The target was the IIA subunit of a PTS sugar transporter from Tatumella: MLSDYLNNDRIRVCDRLDNWQQAIELAGEPLLREGVISRRYIEEIIAEHRRTGPYYVLAPGVAMPHSRPENGSHGIGLSLLVVKDGVAFGSDGNDPVRLIFLLAAKDADSHISLISSLAELLDDEDNIAQLASGDPDVLHSLIRRY

The starting design was an 80-residue minibinder: MRKKRNKKVPLLVVKQFFGIQRDSELLTVEKAERLIEDMEEIKALFRKRYGAGDKELNRELEEILDDLREALENARRKAQ

The site on the target ran from a hydrophobic patch (L58, M64, I115, A119, L122) to loops carrying H66, P69, E70, A105 and D107, with acidic E120 and D123 at one edge. The binder's first helix lay across the patch, its second helix covered target I112 through D123, and its loops reached target E70 and D123.

All structures and effects reported here were computed rather than measured. Each mutant was compared with the reference, the best design up to that point.

## Mutant 1: V14A/L26I/R49K

V14A/L26I/R49K left predicted affinity about the same, and the starting design remained the reference. Binder position 14 only grazed target I115 with either side chain, while I26 gave up the packing of L26 against target E70. In the second helix, R49 had formed salt bridges with target E120 and D123. K49 kept the one to E120, and binder R5 now paired with D123, which may have compensated.

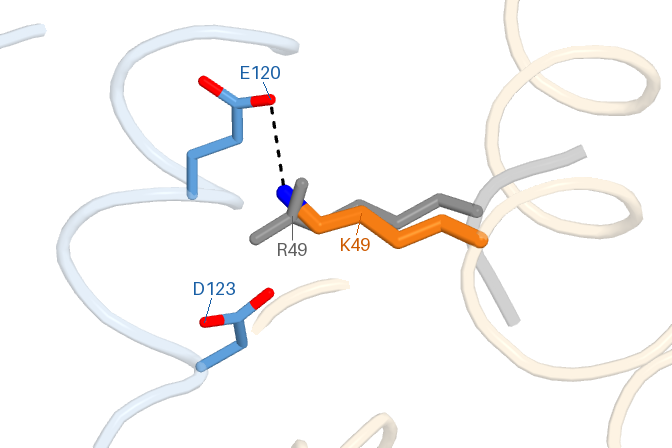
R49K beside target E120 and D123, with the old side chain gray, the new one orange and target residues blue. The close-ups each come from a single predicted structure, whose polar contacts are dashed; the discussion ignores those that don't recur across predictions.

## Mutant 2: K4R

K4R made no real difference to predicted binding and was not kept. In the binder's N-terminal loop, lysine had brushed target D123, D124 and E125, and arginine brushed only D123. Both are positively charged, and neither engaged this acidic stretch firmly.

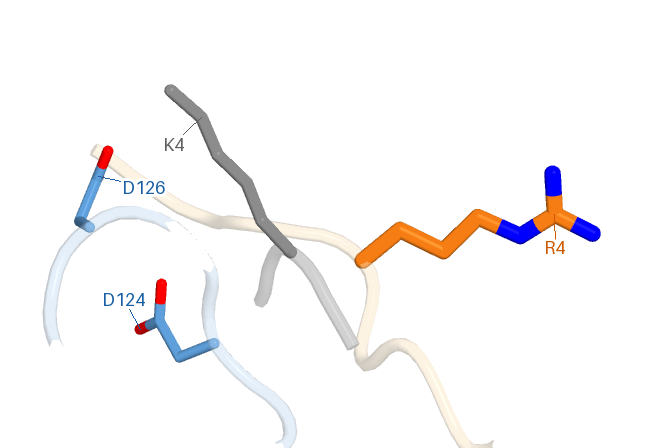
K4R with target D124 and D126.

## Mutant 3: V9D/V14M/I42V

V9D/V14M/I42V was predicted to bind far more weakly and was discarded. No reliable pose emerged, so only the old contacts offered clues. Binder V9 had packed against target L58 and L122, I42 against I112 and I115, and V14 had sat at the margin. Burying a charged aspartate between leucines is costly, making V9D a plausible cause, although it was never tested alone.

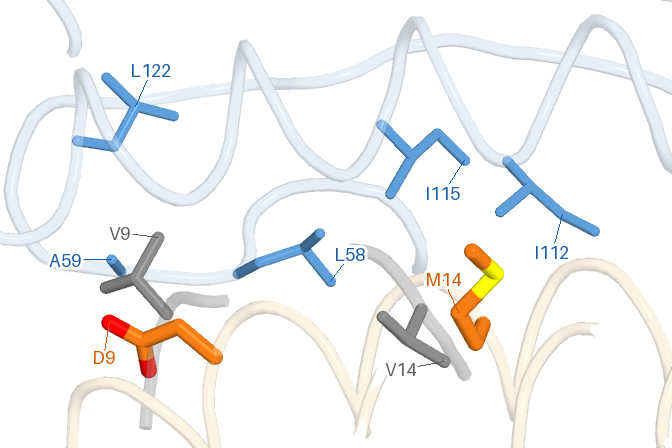
V9D and V14M with target L58, A59, I112, I115 and L122.

## Mutant 4: E25A

With E25A, predicted affinity held steady, and so did the reference. This residue, in the loop between the binder's helices, lost its packing against target E70 but kept its backbone hydrogen bond to it. The glutamate side chain therefore seemed dispensable.

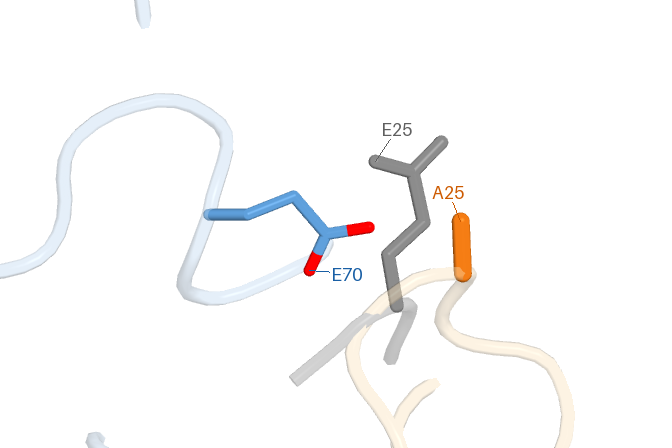
E25A beside target E70.

## Mutant 5: Q21P/D38E/Y50F

Predicted affinity fell sharply for Q21P/D38E/Y50F, which was dropped. Its placement on the target was too uncertain to read contacts from. Proline could have distorted the first helix near target P69, the longer glutamate could have crowded target I112, and phenylalanine lacked the hydroxyl that had bonded Y50 to target D123. Any of these might have contributed.

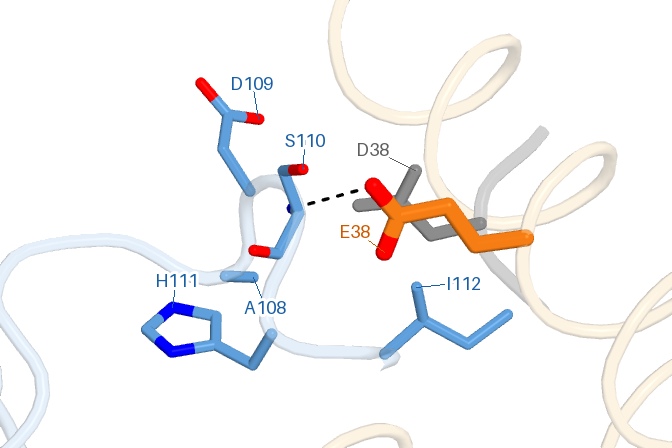
D38E with target residues A108 through I112.

## Mutant 6: R5K

R5K was predicted to bind about as well as the reference and was not adopted. Lysine rested against target D123 just as arginine had, suggesting that this loop position did not need arginine's guanidinium group.

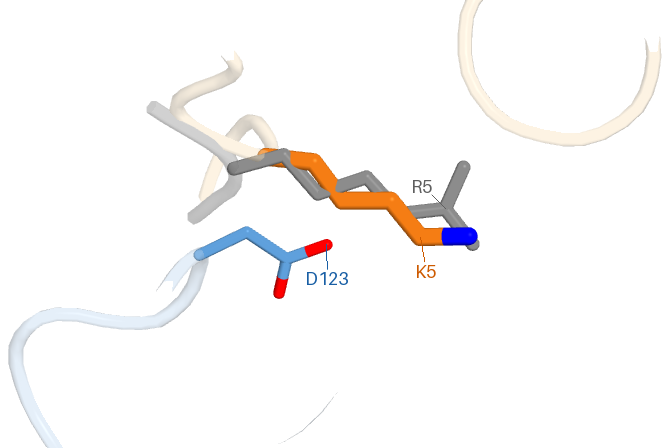
R5K beside target D123.

## Mutant 7: I42T

I42T had little effect on predicted affinity, leaving the reference in place. Isoleucine in the second helix had packed against target I112 and I115, which the smaller, more polar threonine hardly reached. Binder Q16 also lost its hydrogen bond to the backbone of target Y55. Apparently neither interaction was essential here.

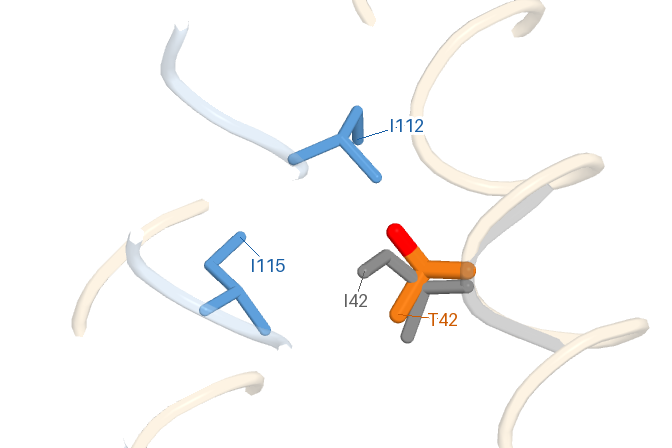
I42T with target I112 and I115.

## Mutant 8: K7Y

K7Y was predicted to bind better and became the reference. Neither lysine nor tyrosine at this position, early in the first helix, touched the target consistently. Nearby binder P10 gained packing against target L122, so the helix may have settled differently, but the contacts offered no direct explanation.

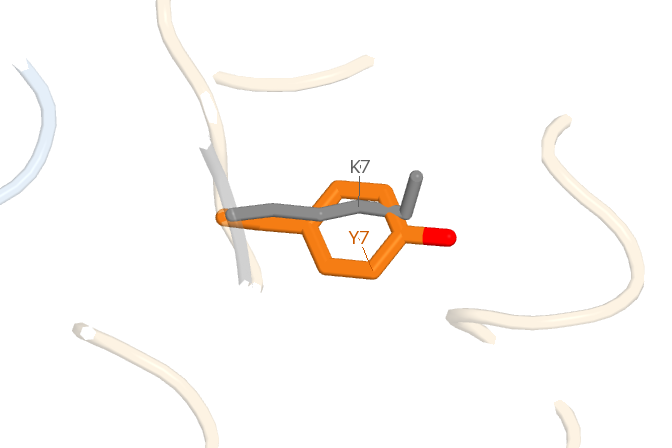
K7Y, with no target residue close enough to be drawn.

## Mutant 9: Q21L

Adding Q21L raised predicted affinity again, and the reference now carried K7Y/Q21L. At the far end of the first helix, glutamine had only skimmed target P69, A105, K106 and D107. Leucine packed against P69, A105 and D107. Proline and alanine offer nonpolar surfaces, which probably suited leucine better than a polar amide and outweighed the lost contact between binder Q16 and target M64.

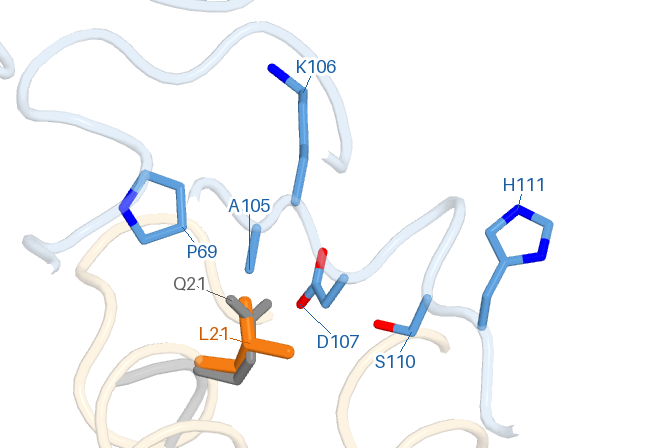
Q21L among target P69, A105, K106, D107, S110 and H111.

## Mutant 10: R5Q/P10M/Y50R

R5Q/P10M/Y50R was predicted to bind much worse and was set aside. All three positions bordered target D123. Binder Q5 scarcely reached it, and R50 replaced tyrosine's hydrogen bond and packing with a salt bridge. M10 kept proline's contacts with target A119 and D123 but lost L122.

Farther along, binder V9 left target L58 and L21 left P69, although V13 gained packing. The first helix seemed to have shifted, with no single substitution clearly responsible. A new salt bridge had not guaranteed a better design.

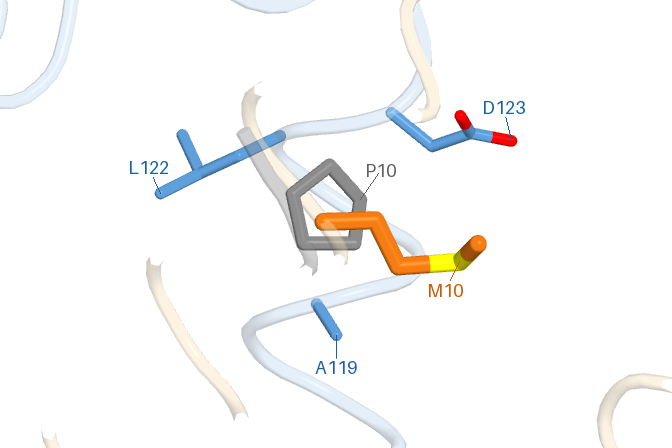
P10M with target A119, L122 and D123.

## Mutant 11: N6L

Predicted affinity fell with N6L, so asparagine stayed. N6, just ahead of the first helix, had made a backbone-to-backbone hydrogen bond with target D123, whereas leucine made only glancing contact. Packing was also lost between binder R5 and target D123, P10 and L122, and L21 and D107. Leucine has the same backbone atoms, so the asparagine side chain probably helped shape the loop, perhaps by capping the helix.

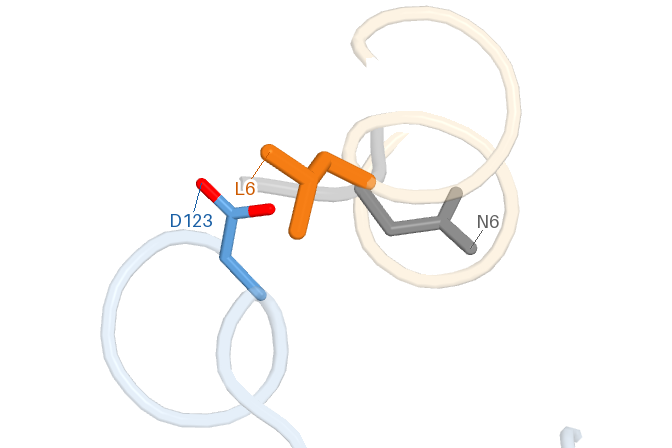
N6L beside target D123.

## Mutant 12: K4R

Tried on the K7Y/Q21L reference, K4R again left predicted binding essentially unchanged and was not retained. Lysine had grazed target D123, and arginine found no lasting contact, consistent with a position outside the interface proper.

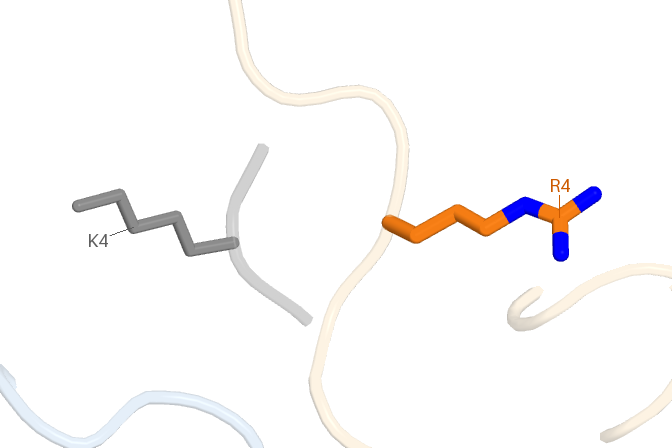
K4R, with the old binder laid onto the new pose and no target residue close enough to be drawn.

## Mutant 13: R5Y

R5Y was predicted to bind neither better nor worse, and the reference stood. Tyrosine took over arginine's packing against target D123. Since arginine, lysine and tyrosine all served, the position seemed to need no positive charge, despite its acidic neighbor.

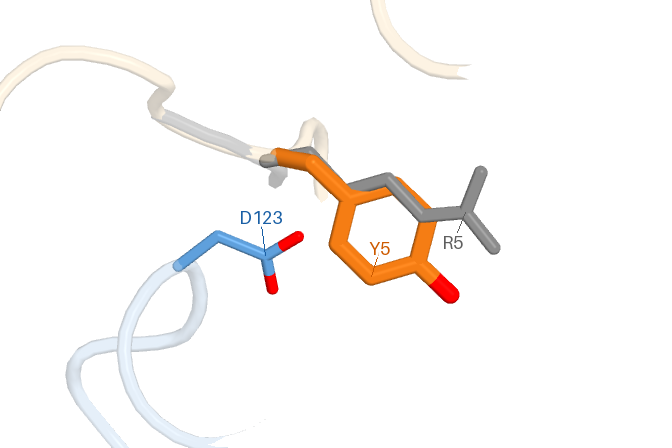
R5Y beside target D123.

## Mutant 14: L21D

L21D was predicted to bind more weakly, and leucine was kept. Aspartate gave up the packing against target P69, A105 and D107, and lay loosely near K106, D107, A108 and H111. Contacts shifted along the helix too, with binder F17 leaving target A105 and V9 leaving L58. A short acidic side chain probably covered the nonpolar surface poorly and may have been repelled by target D107.

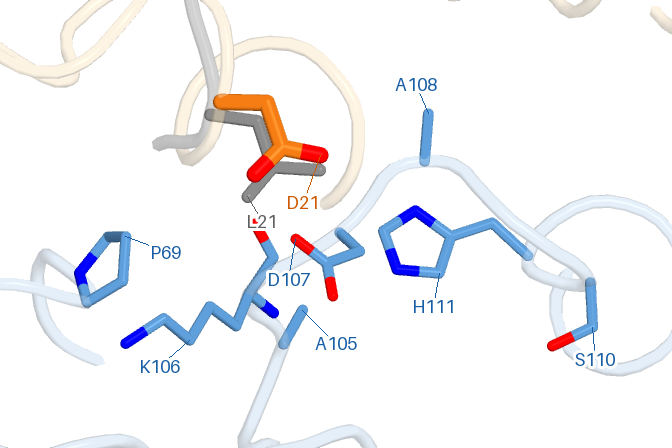
L21D with target P69, A105, K106, D107, A108, S110 and H111.

## Mutant 15: K4R/F17Y/I20M

K4R/F17Y/I20M was predicted to bind more tightly, and all three substitutions entered the reference. In the first helix, I20 had packed against target H66, while the longer, flexible methionine also reached S67 and L103. Y17 kept phenylalanine's contacts with target A105 and I115 but no longer touched L103. Binder V13 gained target L118, while Q16 lost its hydrogen bond to H66 and I42 its packing against I115.

Binder position 4 still only brushed target D123. Because K4R alone had been neutral, the gain likely came from position 17, position 20 or both.

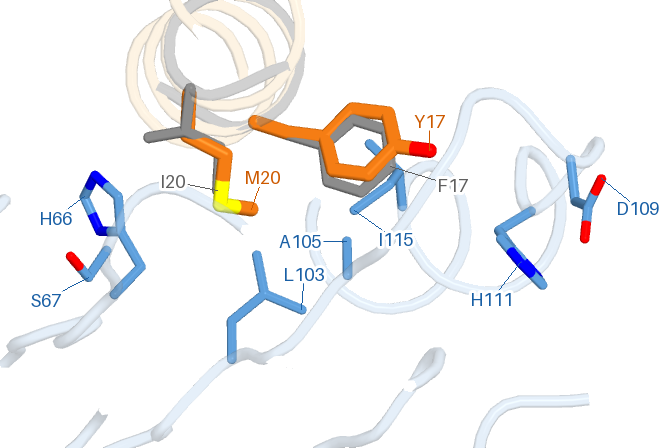
I20M and F17Y with target H66, S67, L103, A105, D109, H111 and I115.

## Mutant 16: P10H/L21F/F46M

Predicted affinity barely moved with P10H/L21F/F46M, which was not carried forward. Binder F21 kept leucine's packing against target P69 and A105 and added D107. H10 retained target A119 but lost L122 and D123, and M46 lost the hold that phenylalanine had on A119. Gains and losses may have cancelled, or each may have been small.

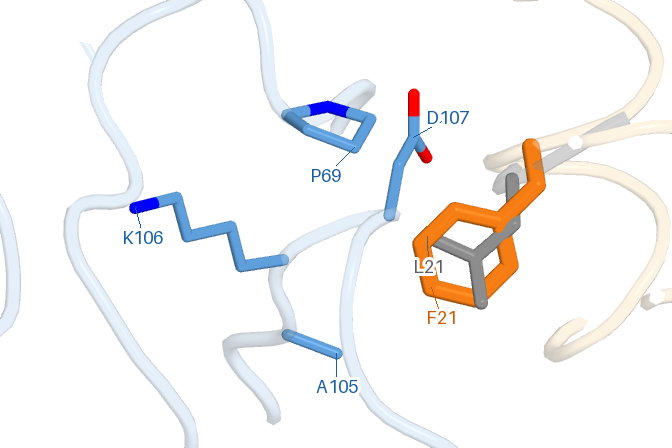
L21F with target P69, A105, K106 and D107.

## The final design

The best design was mutant 15, carrying K4R/K7Y/F17Y/I20M/Q21L. It had a confidently modelled interface and was predicted to bind far better than the starting design.

Its sequence was: MRKRRNYKVPLLVVKQYFGMLRDSELLTVEKAERLIEDMEEIKALFRKRYGAGDKELNRELEEILDDLREALENARRKAQ

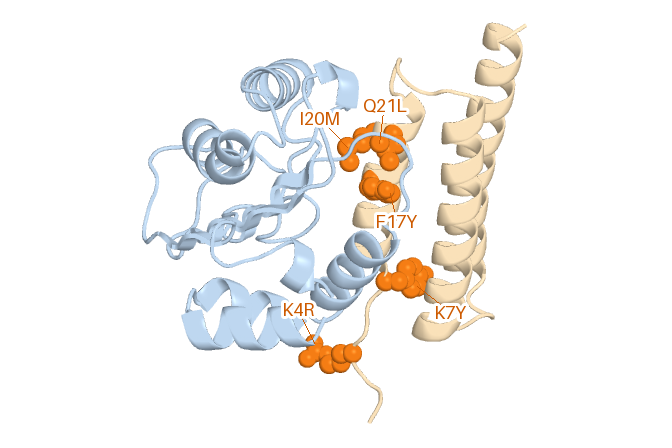
The final complex, with the target pale blue, the binder pale orange and side chains that differ from the start as orange spheres.

## What this target wants

The predictions favored a largely nonpolar face on the binder's first helix. V9, P10, L12 and V13 covered the patch around target L58, M64, L118 and L122, with polar Q16 reaching the backbone of Y55. The clearest lesson was a sizeable hydrophobic side chain at binder position 21, against target P69 and A105. Aromatic Y17 and flexible M20 were favored together, and Y7 helped for reasons that remained unclear.

At the acidic edge, the predictions favored keeping binder N6, whose backbone bonded to target D123. Binder Y50 also hydrogen-bonded to D123 and R49 paired with E120 and D123, though neither was changed alone. Binder positions 4, 5, 25 and 42 tolerated the single substitutions tried.

The predictions argued against aspartate at binder position 21 and leucine at position 6. Aspartate at 9, proline at 21 and replacing Y50 also merit caution, although they appeared only in combinations.